The target was phosphoribosyl-ATP pyrophosphatase from Chloroflexota.

Target sequence: MLDELFAVIRDRQRELPEGSYTAQLLNEGIGRIAQKVIEEAGETAIAAVQGNQEHLPKEVADLLYHTLVLLAASGVTPQSVYDELRERRA

Starting nanobody, numbered sequentially rather than by an antibody scheme: QVQLQESGGGLVQAGGSLRLSCAASGTIDSSDDMGWYRQAPGKEREFVATISWRGGTNYADSVKGRFTISRDNAKNTVYLQMNSLKPEDTAVYYCAVAKPGPYGYNYWGQGTQVTVSS

Predicted starting complex, target first:
Amino acid sequence: MLDELFAVIRDRQRELPEGSYTAQLLNEGIGRIAQKVIEEAGETAIAAVQGNQEHLPKEVADLLYHTLVLLAASGVTPQSVYDELRERRA
Amino acid sequence: QVQLQESGGGLVQAGGSLRLSCAASGTIDSSDDMGWYRQAPGKEREFVATISWRGGTNYADSVKGRFTISRDNAKNTVYLQMNSLKPEDTAVYYCAVAKPGPYGYNYWGQGTQVTVSS
Repeated sequence: MLDELFAVIRDRQRELPEGSYTAQLLNEGIGRIAQKVIEEAGETAIAAVQGNQEHLPKEVADLLYHTLVLLAASGVTPQSVYDELRERRA
Repeated sequence: QVQLQESGGGLVQAGGSLRLSCAASGTIDSSDDMGWYRQAPGKEREFVATISWRGGTNYADSVKGRFTISRDNAKNTVYLQMNSLKPEDTAVYYCAVAKPGPYGYNYWGQGTQVTVSS
């Protein structure tokens, strides 16, 4: 799931197709991507505090998506994140 | 789909003010951002400001403190109040709606000319 999503994001990064939200966000740069990550994290926290079980998955999905865009813009793969989590299990 | 109509552009002296409006037709939901971009002659289109459905705002550094974005969700309308205008602000200003996601799209208006004379 996340690897497929990242592959789509990398395709958008390479092709920069006109009209694409992902391509535009990557073109605007890391500062704008970081702002979106912070914004979506805040919306996730609000949904959780309000007990909104229907809306919370939507906000978490937006957060995950924008986090993957941040990784792509930084030249970091999701695999590096998984490796870090694995090391912490030890 | 989403269609956007800008208004309020024009010619103004440096230090002056303008207020841009943009009405959106079509479906706008709570995950969609509205915003303004601009394109000066010979330059690429650049980010000016965005506002989320809940009212969270972001601005380009070059306009912070001078421009204010707001939206009326009941009318699907976004506004840009531009104060202390400079000749560097001269551009075609585009209204935008952003639908986030890996398959998301940005919708653009036709643009409105803002010209700031020195």

All structures and effects on binding described here were computed, not measured.

## Step 1: Arg54 to Glu

Swapping Arg54 to Glu, in the binder's CDR2 loop, was predicted to leave binding about the same. Arginine had formed a salt bridge with target Glu43. Glutamate still lay against that residue and gained a hydrogen bond to target His55, but brought its negative charge near Glu43 and Glu59. Either the new bond compensated or the salt bridge had been worth little. The starting design remained the baseline.

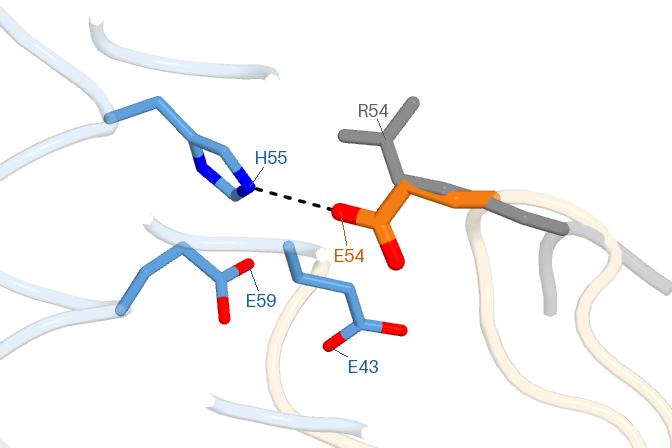
Arg54 to Glu, with the old side chain in gray, the new one in orange, and target Glu43, His55 and Glu59 in blue. Only one of the repeated predictions is pictured each time, with dashes for its possible hydrogen bonds; the discussion ignores those that don't recur across predictions.

## Step 2: Gly101 to Lys

With Gly101 swapped to Lys in CDR3, the nanobody was predicted to bind far more weakly. The glycine backbone had made hydrogen bonds to target Thr22 and Tyr65, a close approach that may have left no room for a side chain. The variant could not be placed reliably on the target, and glycine stayed.

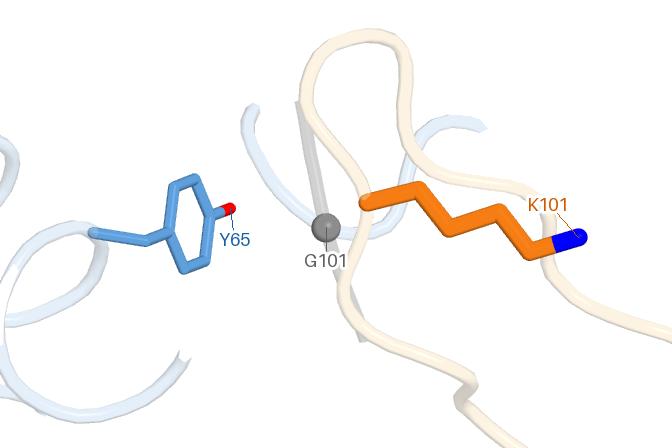
Gly101 to Lys, beside target Tyr65.

## Step 3: Ser52 to Asn

The CDR2 swap of Ser52 to Asn was predicted to be helpful. Serine had only grazed target Glu39, whereas asparagine formed hydrogen bonds to both Glu39 and Glu43, a helical turn apart. Binder Asn58 also gained a hydrogen bond to Glu39. The longer amide side chain probably reached carboxylates that the short hydroxyl could not. Asn52 entered the baseline.

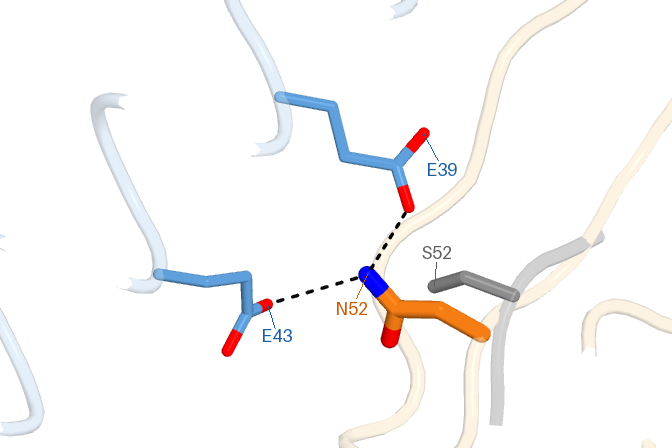
Ser52 to Asn, with target Glu39 and Glu43.

## Step 4: Ala98 to Gly

Changing Ala98 to Gly in CDR3 was predicted to be very harmful. The alanine had rested against target Tyr21, and without its methyl group no dependable model of the complex emerged. Lost nonpolar contact, a floppier loop, or both could have been responsible. The swap was dropped.

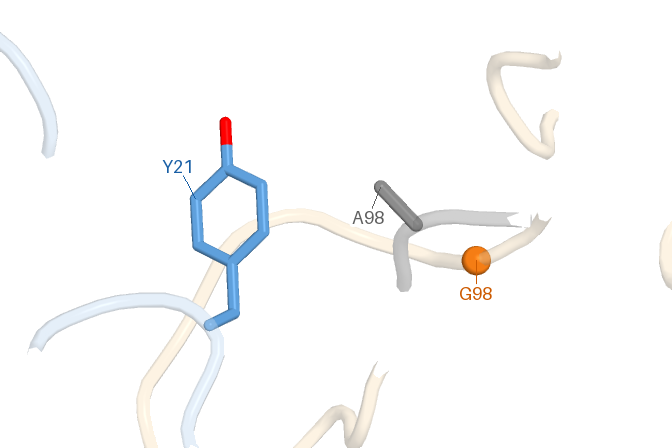
Ala98 to Gly near target Tyr21, with the variant laid onto the earlier design's pose.

## Step 5: Gly101 to Tyr

The swap of Gly101 to Tyr gave a design predicted to bind much more weakly. Its position on the target was uncertain, so no new contacts could be trusted. Like lysine, the aromatic ring may have obstructed the backbone's approach to target Thr22 and Tyr65. The baseline kept glycine.

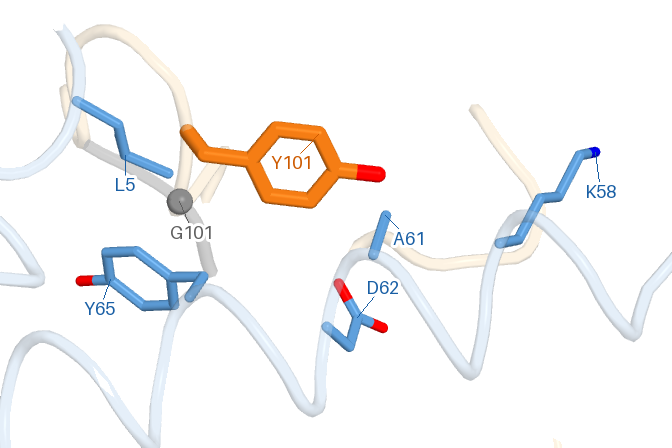
Gly101 to Tyr, among target Leu5, Lys58, Ala61, Asp62 and Tyr65.

## Step 6: Gly56 to Trp

After Gly56 was swapped to Trp in CDR2, the binder was predicted to bind more tightly. Glycine had made no consistent contact, but the indole lay across target Glu39, Gly42, Glu43 and Ile46. A glycine in a helix leaves a shallow hollow, and the one at Gly42 plausibly suited a broad, flat ring. Binder Asn52 also settled against Glu39, while binder Asn58 lost its hydrogen bond there. Trp56 was carried forward.

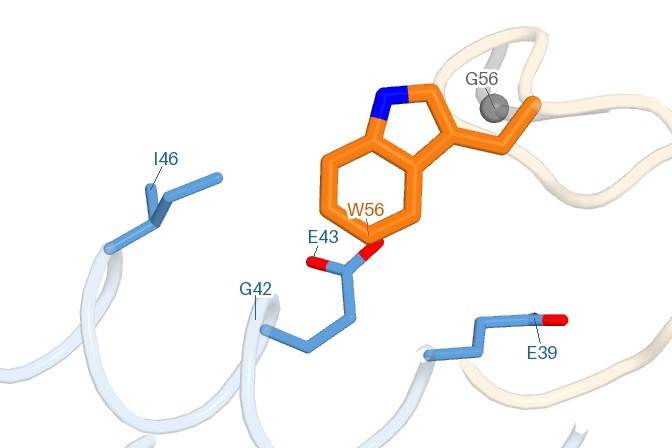
Gly56 to Trp, with target Glu39, Gly42, Glu43 and Ile46.

## Step 7: Pro102 to Gly

Pro102 to Gly, in CDR3, was predicted to be strongly harmful. The proline ring had pressed against target Leu5 and Tyr65, whereas glycine only skimmed these and nearby residues. Binder Asn106 also lost contact with target Gln24. New contacts from binder Ser30 to target His55 and from binder Pro100 to target His66 did not make up the difference. Proline, which probably supplied both nonpolar surface and rigidity, was retained.

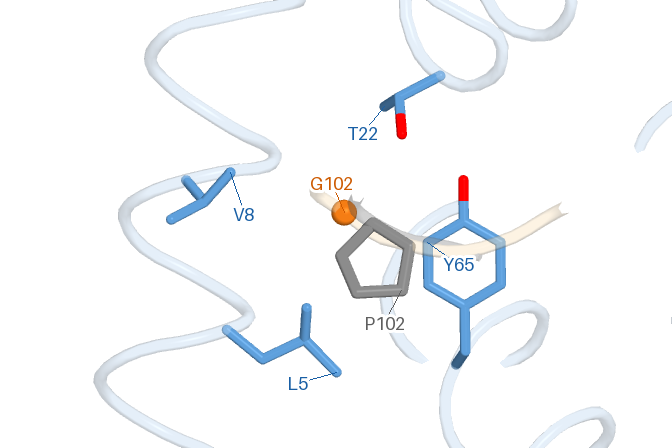
Pro102 to Gly, with target Leu5, Val8, Thr22 and Tyr65.

## Step 8: Pro100 to Met

A variant carrying Pro100 to Met in CDR3 was predicted to bind more weakly. Methionine preserved the contact with target Tyr21 and reached target His66 as well, but binder Asn106 came away from target Gln24. The extra reach may have been worth less than proline's restraint on the loop, and the baseline did not change.

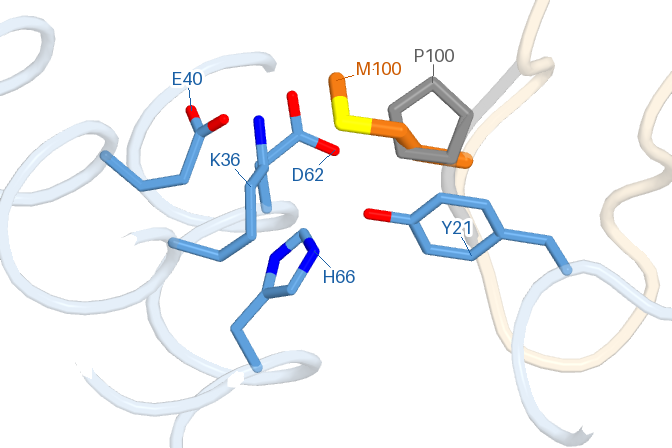
Pro100 to Met, among target Tyr21, Lys36, Glu40, Asp62 and His66.

## Step 9: Arg54 to Ser

Shortening Arg54 to Ser was predicted to be helpful. Arginine had lain against target Glu43 and Ile46, with a salt bridge to the former, while serine simply hydrogen-bonded to Glu43. Its neighbours adjusted too. Binder Trp56 exchanged its contacts with target Glu43 and Ile46 for Ile38, binder Asn58 regained its bond to target Glu39, and the backbone of binder Tyr59 bonded to target Gln35. The smaller residue seemed to let CDR2 seat itself better, and Ser54 joined the baseline.

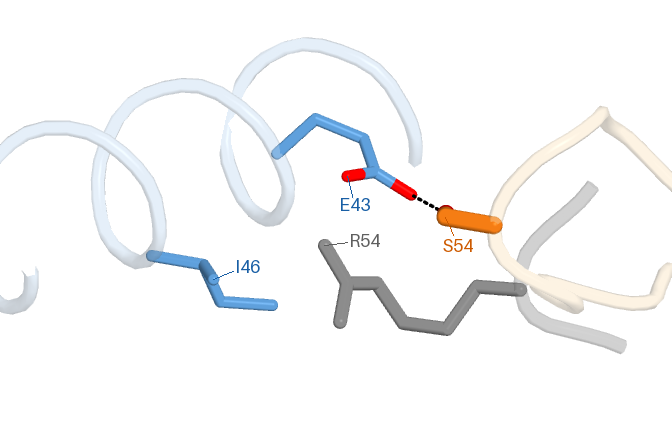
Arg54 to Ser, beside target Glu43 and Ile46.

## Step 10: Tyr103 to Glu

The CDR3 swap of Tyr103 to Glu was predicted to be harmless, though no improvement. A nonpolar contact with target Val8 gave way to a salt bridge with target Arg12. The two may have been of similar value, since a charged group must shed some water to form an ion pair. The baseline kept tyrosine.

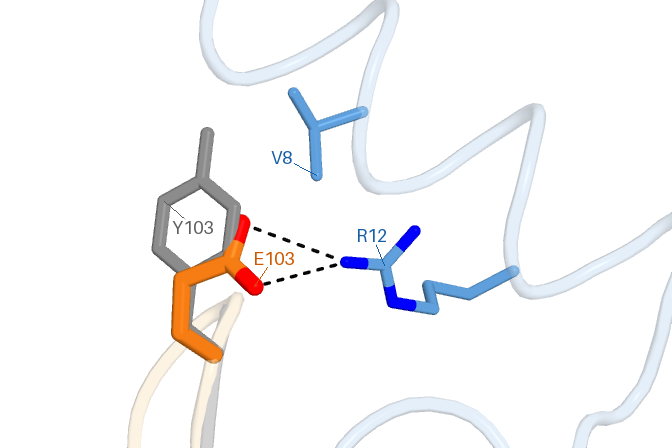
Tyr103 to Glu, with target Val8 and Arg12.

## Step 11: Gly101 to Leu

When Gly101 was changed to Leu, the design was predicted to bind far more weakly, and it was set aside. No convincing bound arrangement was found. An aliphatic side chain had now fared like a charged and an aromatic one, which pointed to a limit on space or backbone shape beside target Thr22 and Tyr65.

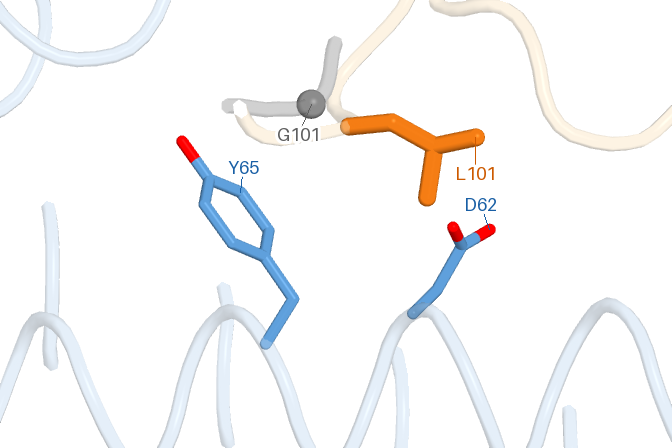
Gly101 to Leu, near target Asp62 and Tyr65.

## Step 12: Trp56 to Ile

Swapping Trp56 to Ile was predicted to be very harmful. Tryptophan had covered target Ile38, Glu39 and Gly42, while isoleucine met only Glu39 and Glu43. The backbone bond from binder Tyr59 to target Gln35 disappeared, although binder Pro102 gained contact with target Val8. A compact, branched side chain apparently could not stand in for the flat indole, so tryptophan stayed.

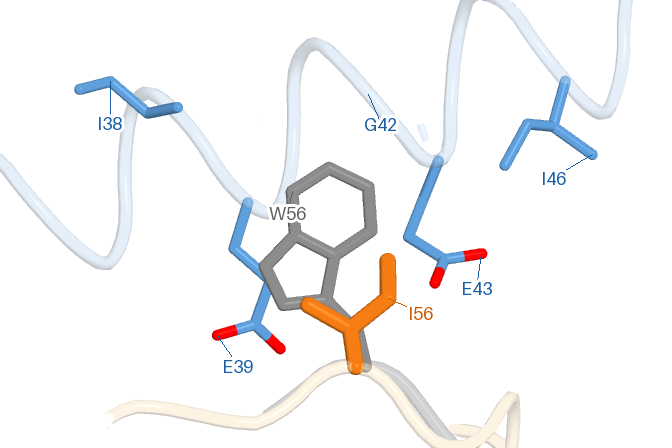
Trp56 to Ile, with target Ile38, Glu39, Gly42, Glu43 and Ile46.

## Step 13: Trp56 to Lys

With Trp56 swapped to Lys, the nanobody was predicted to bind much more weakly. A positive charge might have seemed a match for this acidic helix, yet lysine merely brushed target Glu39 and gave up the contacts with Ile38 and Gly42. Covering the surface seemed to matter more here than complementing its charge. The swap was not kept.

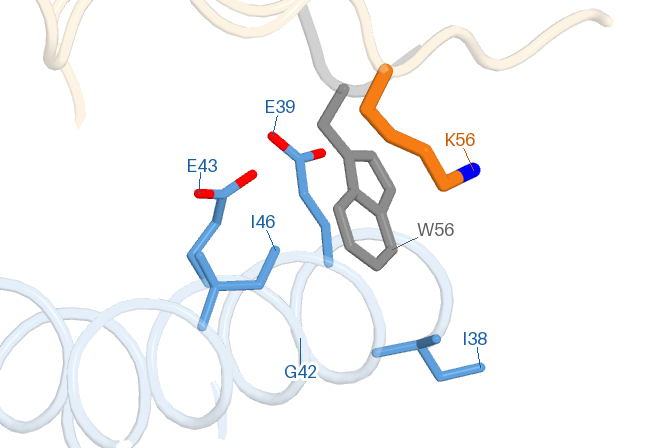
Trp56 to Lys, shown with target Ile38, Glu39, Gly42, Glu43 and Ile46.

## Step 14: Gly101 to Phe

Gly101 to Phe was predicted to be severely harmful. As with the other replacements at this position, the complex could not be modelled with confidence. The result suggested that tyrosine's hydroxyl had not been the obstacle, and that the backbone bonds to target Thr22 and Tyr65 relied on glycine's small size or unusual backbone freedom. The baseline stood.

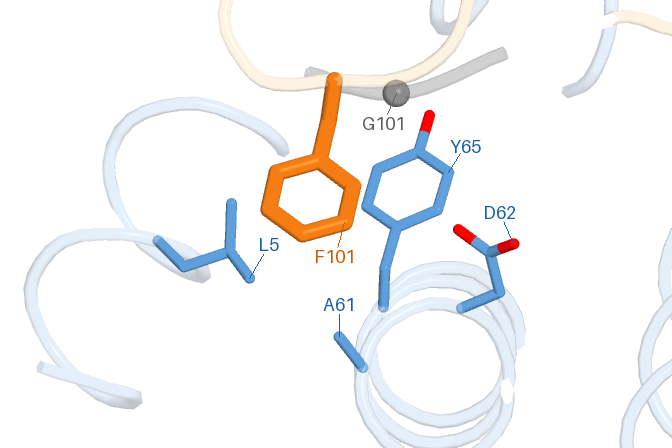
Gly101 to Phe, among target Leu5, Ala61, Asp62 and Tyr65.

## Step 15: Trp56 to Phe

The Trp56 to Phe variant was predicted to bind more weakly, though the loss was smaller than with isoleucine or lysine. Phenylalanine stayed against target Glu39 but did not cover Ile38 or Gly42. Binder Tyr59 lost its bond to target Gln35, while binder Pro102 picked up target Val8. A single aromatic ring appeared to be only a partial substitute for the indole, which was retained.

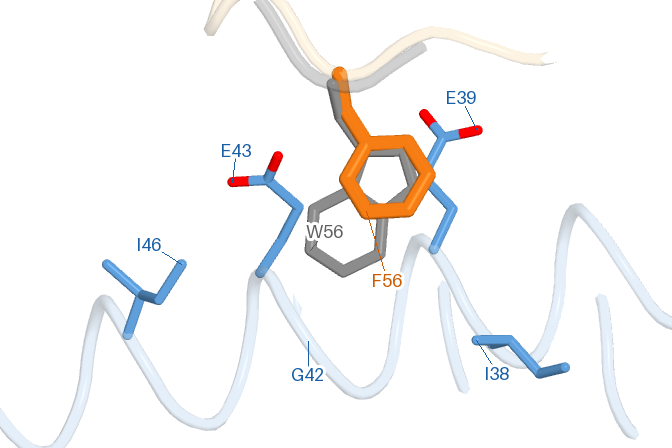
Trp56 to Phe, alongside target Ile38, Glu39, Gly42, Glu43 and Ile46.

## Step 16: Ala98 to Leu

Enlarging Ala98 to Leu gave a design predicted to bind more tightly. Both residues leaned on target Tyr21 and no new partner appeared, so the contacts alone did not explain the gain. Leucine may have buried more of the aromatic ring, a reading that also fitted the large loss with glycine. Leu98 became part of the baseline.

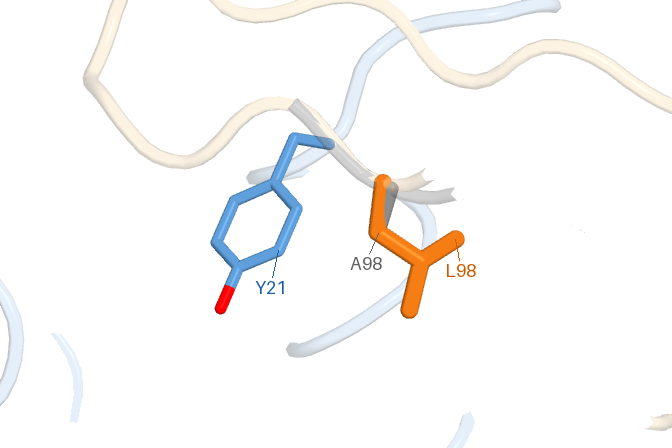
Ala98 to Leu, beside target Tyr21.

## Step 17: Tyr105 to Glu

Changing Tyr105 to Glu in CDR3 was predicted to be roughly neutral. Tyrosine had rested on Gly19 in a target loop, whereas glutamate made only glancing contact with target Gly19 and Tyr21. That the ring could be lost so cheaply suggested it had contributed little. The baseline was left as it was.

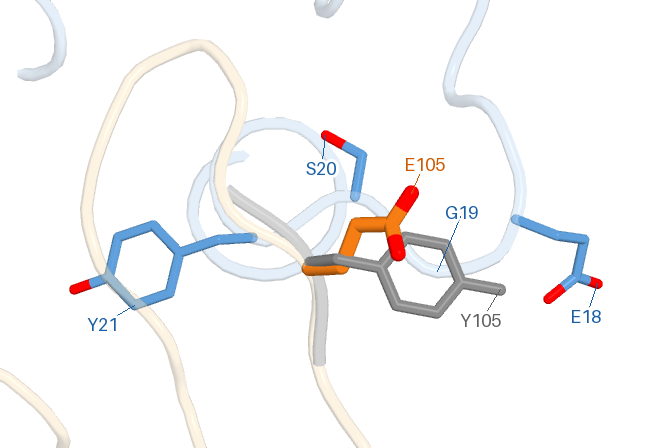
Tyr105 to Glu, with target Glu18, Gly19, Ser20 and Tyr21.

## Step 18: Asn58 to Ile

The CDR2 swap of Asn58 to Ile was predicted to be harmful. Isoleucine still lay against target Gln35, but its hydrocarbon side chain could not reproduce the hydrogen bond to target Glu39. The backbone bond from binder Tyr59 to Gln35 was lost as well. These polar links probably accounted for the difference, and asparagine stayed.

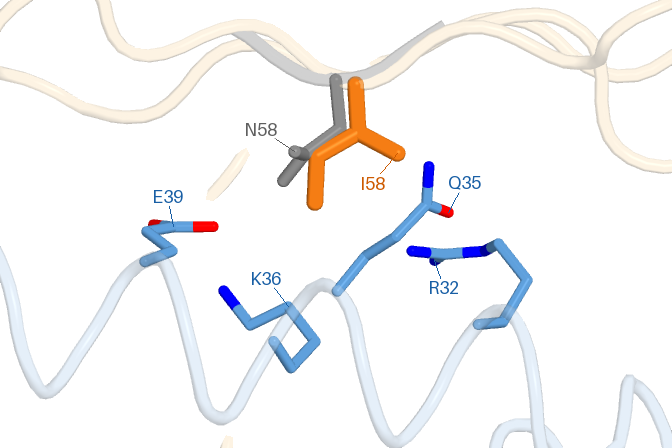
Asn58 to Ile, among target Arg32, Gln35, Lys36 and Glu39.

## The resulting design

The best design combined Ser52 to Asn, Arg54 to Ser, Gly56 to Trp and Ala98 to Leu. It was predicted to bind far more tightly than the starting nanobody, and its interface was modelled with confidence.

Its sequence: QVQLQESGGGLVQAGGSLRLSCAASGTIDSSDDMGWYRQAPGKEREFVATINWSGWTNYADSVKGRFTISRDNAKNTVYLQMNSLKPEDTAVYYCAVLKPGPYGYNYWGQGTQVTVSS

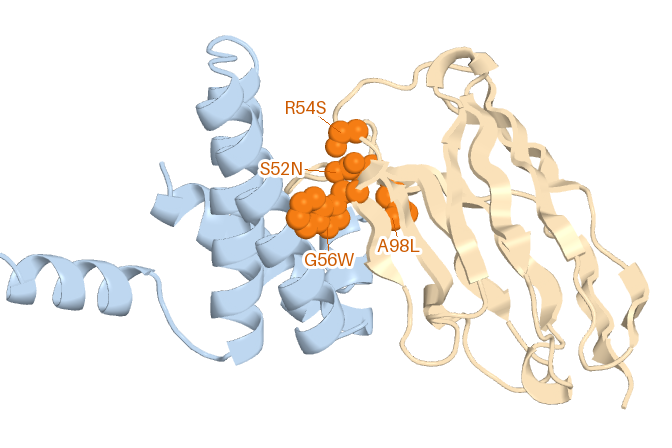
The whole final complex, with the target in pale blue, the binder in pale orange and the side chains that differ from the start as orange spheres.

## What the predictions favored

Along the target helix from Gln35 to Glu43, the predictions favored neutral hydrogen-bonding side chains around a broad aromatic ring. Binder Asn52, Ser54 and Asn58 engaged the glutamates, while Trp56 covered target Ile38, Glu39 and Gly42. Positive charge was not rewarded for its own sake: serine outdid arginine at binder position 54, and lysine fell far short of tryptophan at 56.

In CDR3, they favored a sizeable nonpolar residue at position 98 against target Tyr21, together with an intact Pro100, Gly101 and Pro102. That segment offered backbone hydrogen bonds to target Arg12, Thr22 and Tyr65 and nonpolar contact with Leu5, Val8, Tyr21 and Tyr65. Binder positions 103 and 105 were more forgiving, each accepting glutamate.

Other contacts were present in both the starting and the best design but went untested. Binder Asp33 paired with target Lys36, framework Tyr37 and Phe47 met target Glu28 and Arg32, and binder Gly104 and Asn106 bonded backbone to backbone with target Tyr21 and Gly19.

The changes to avoid in the binder, by these predictions, were a bulky side chain at 101, glycine at 98, loss of either proline, a smaller residue in place of Trp56, and a nonpolar replacement for Asn58.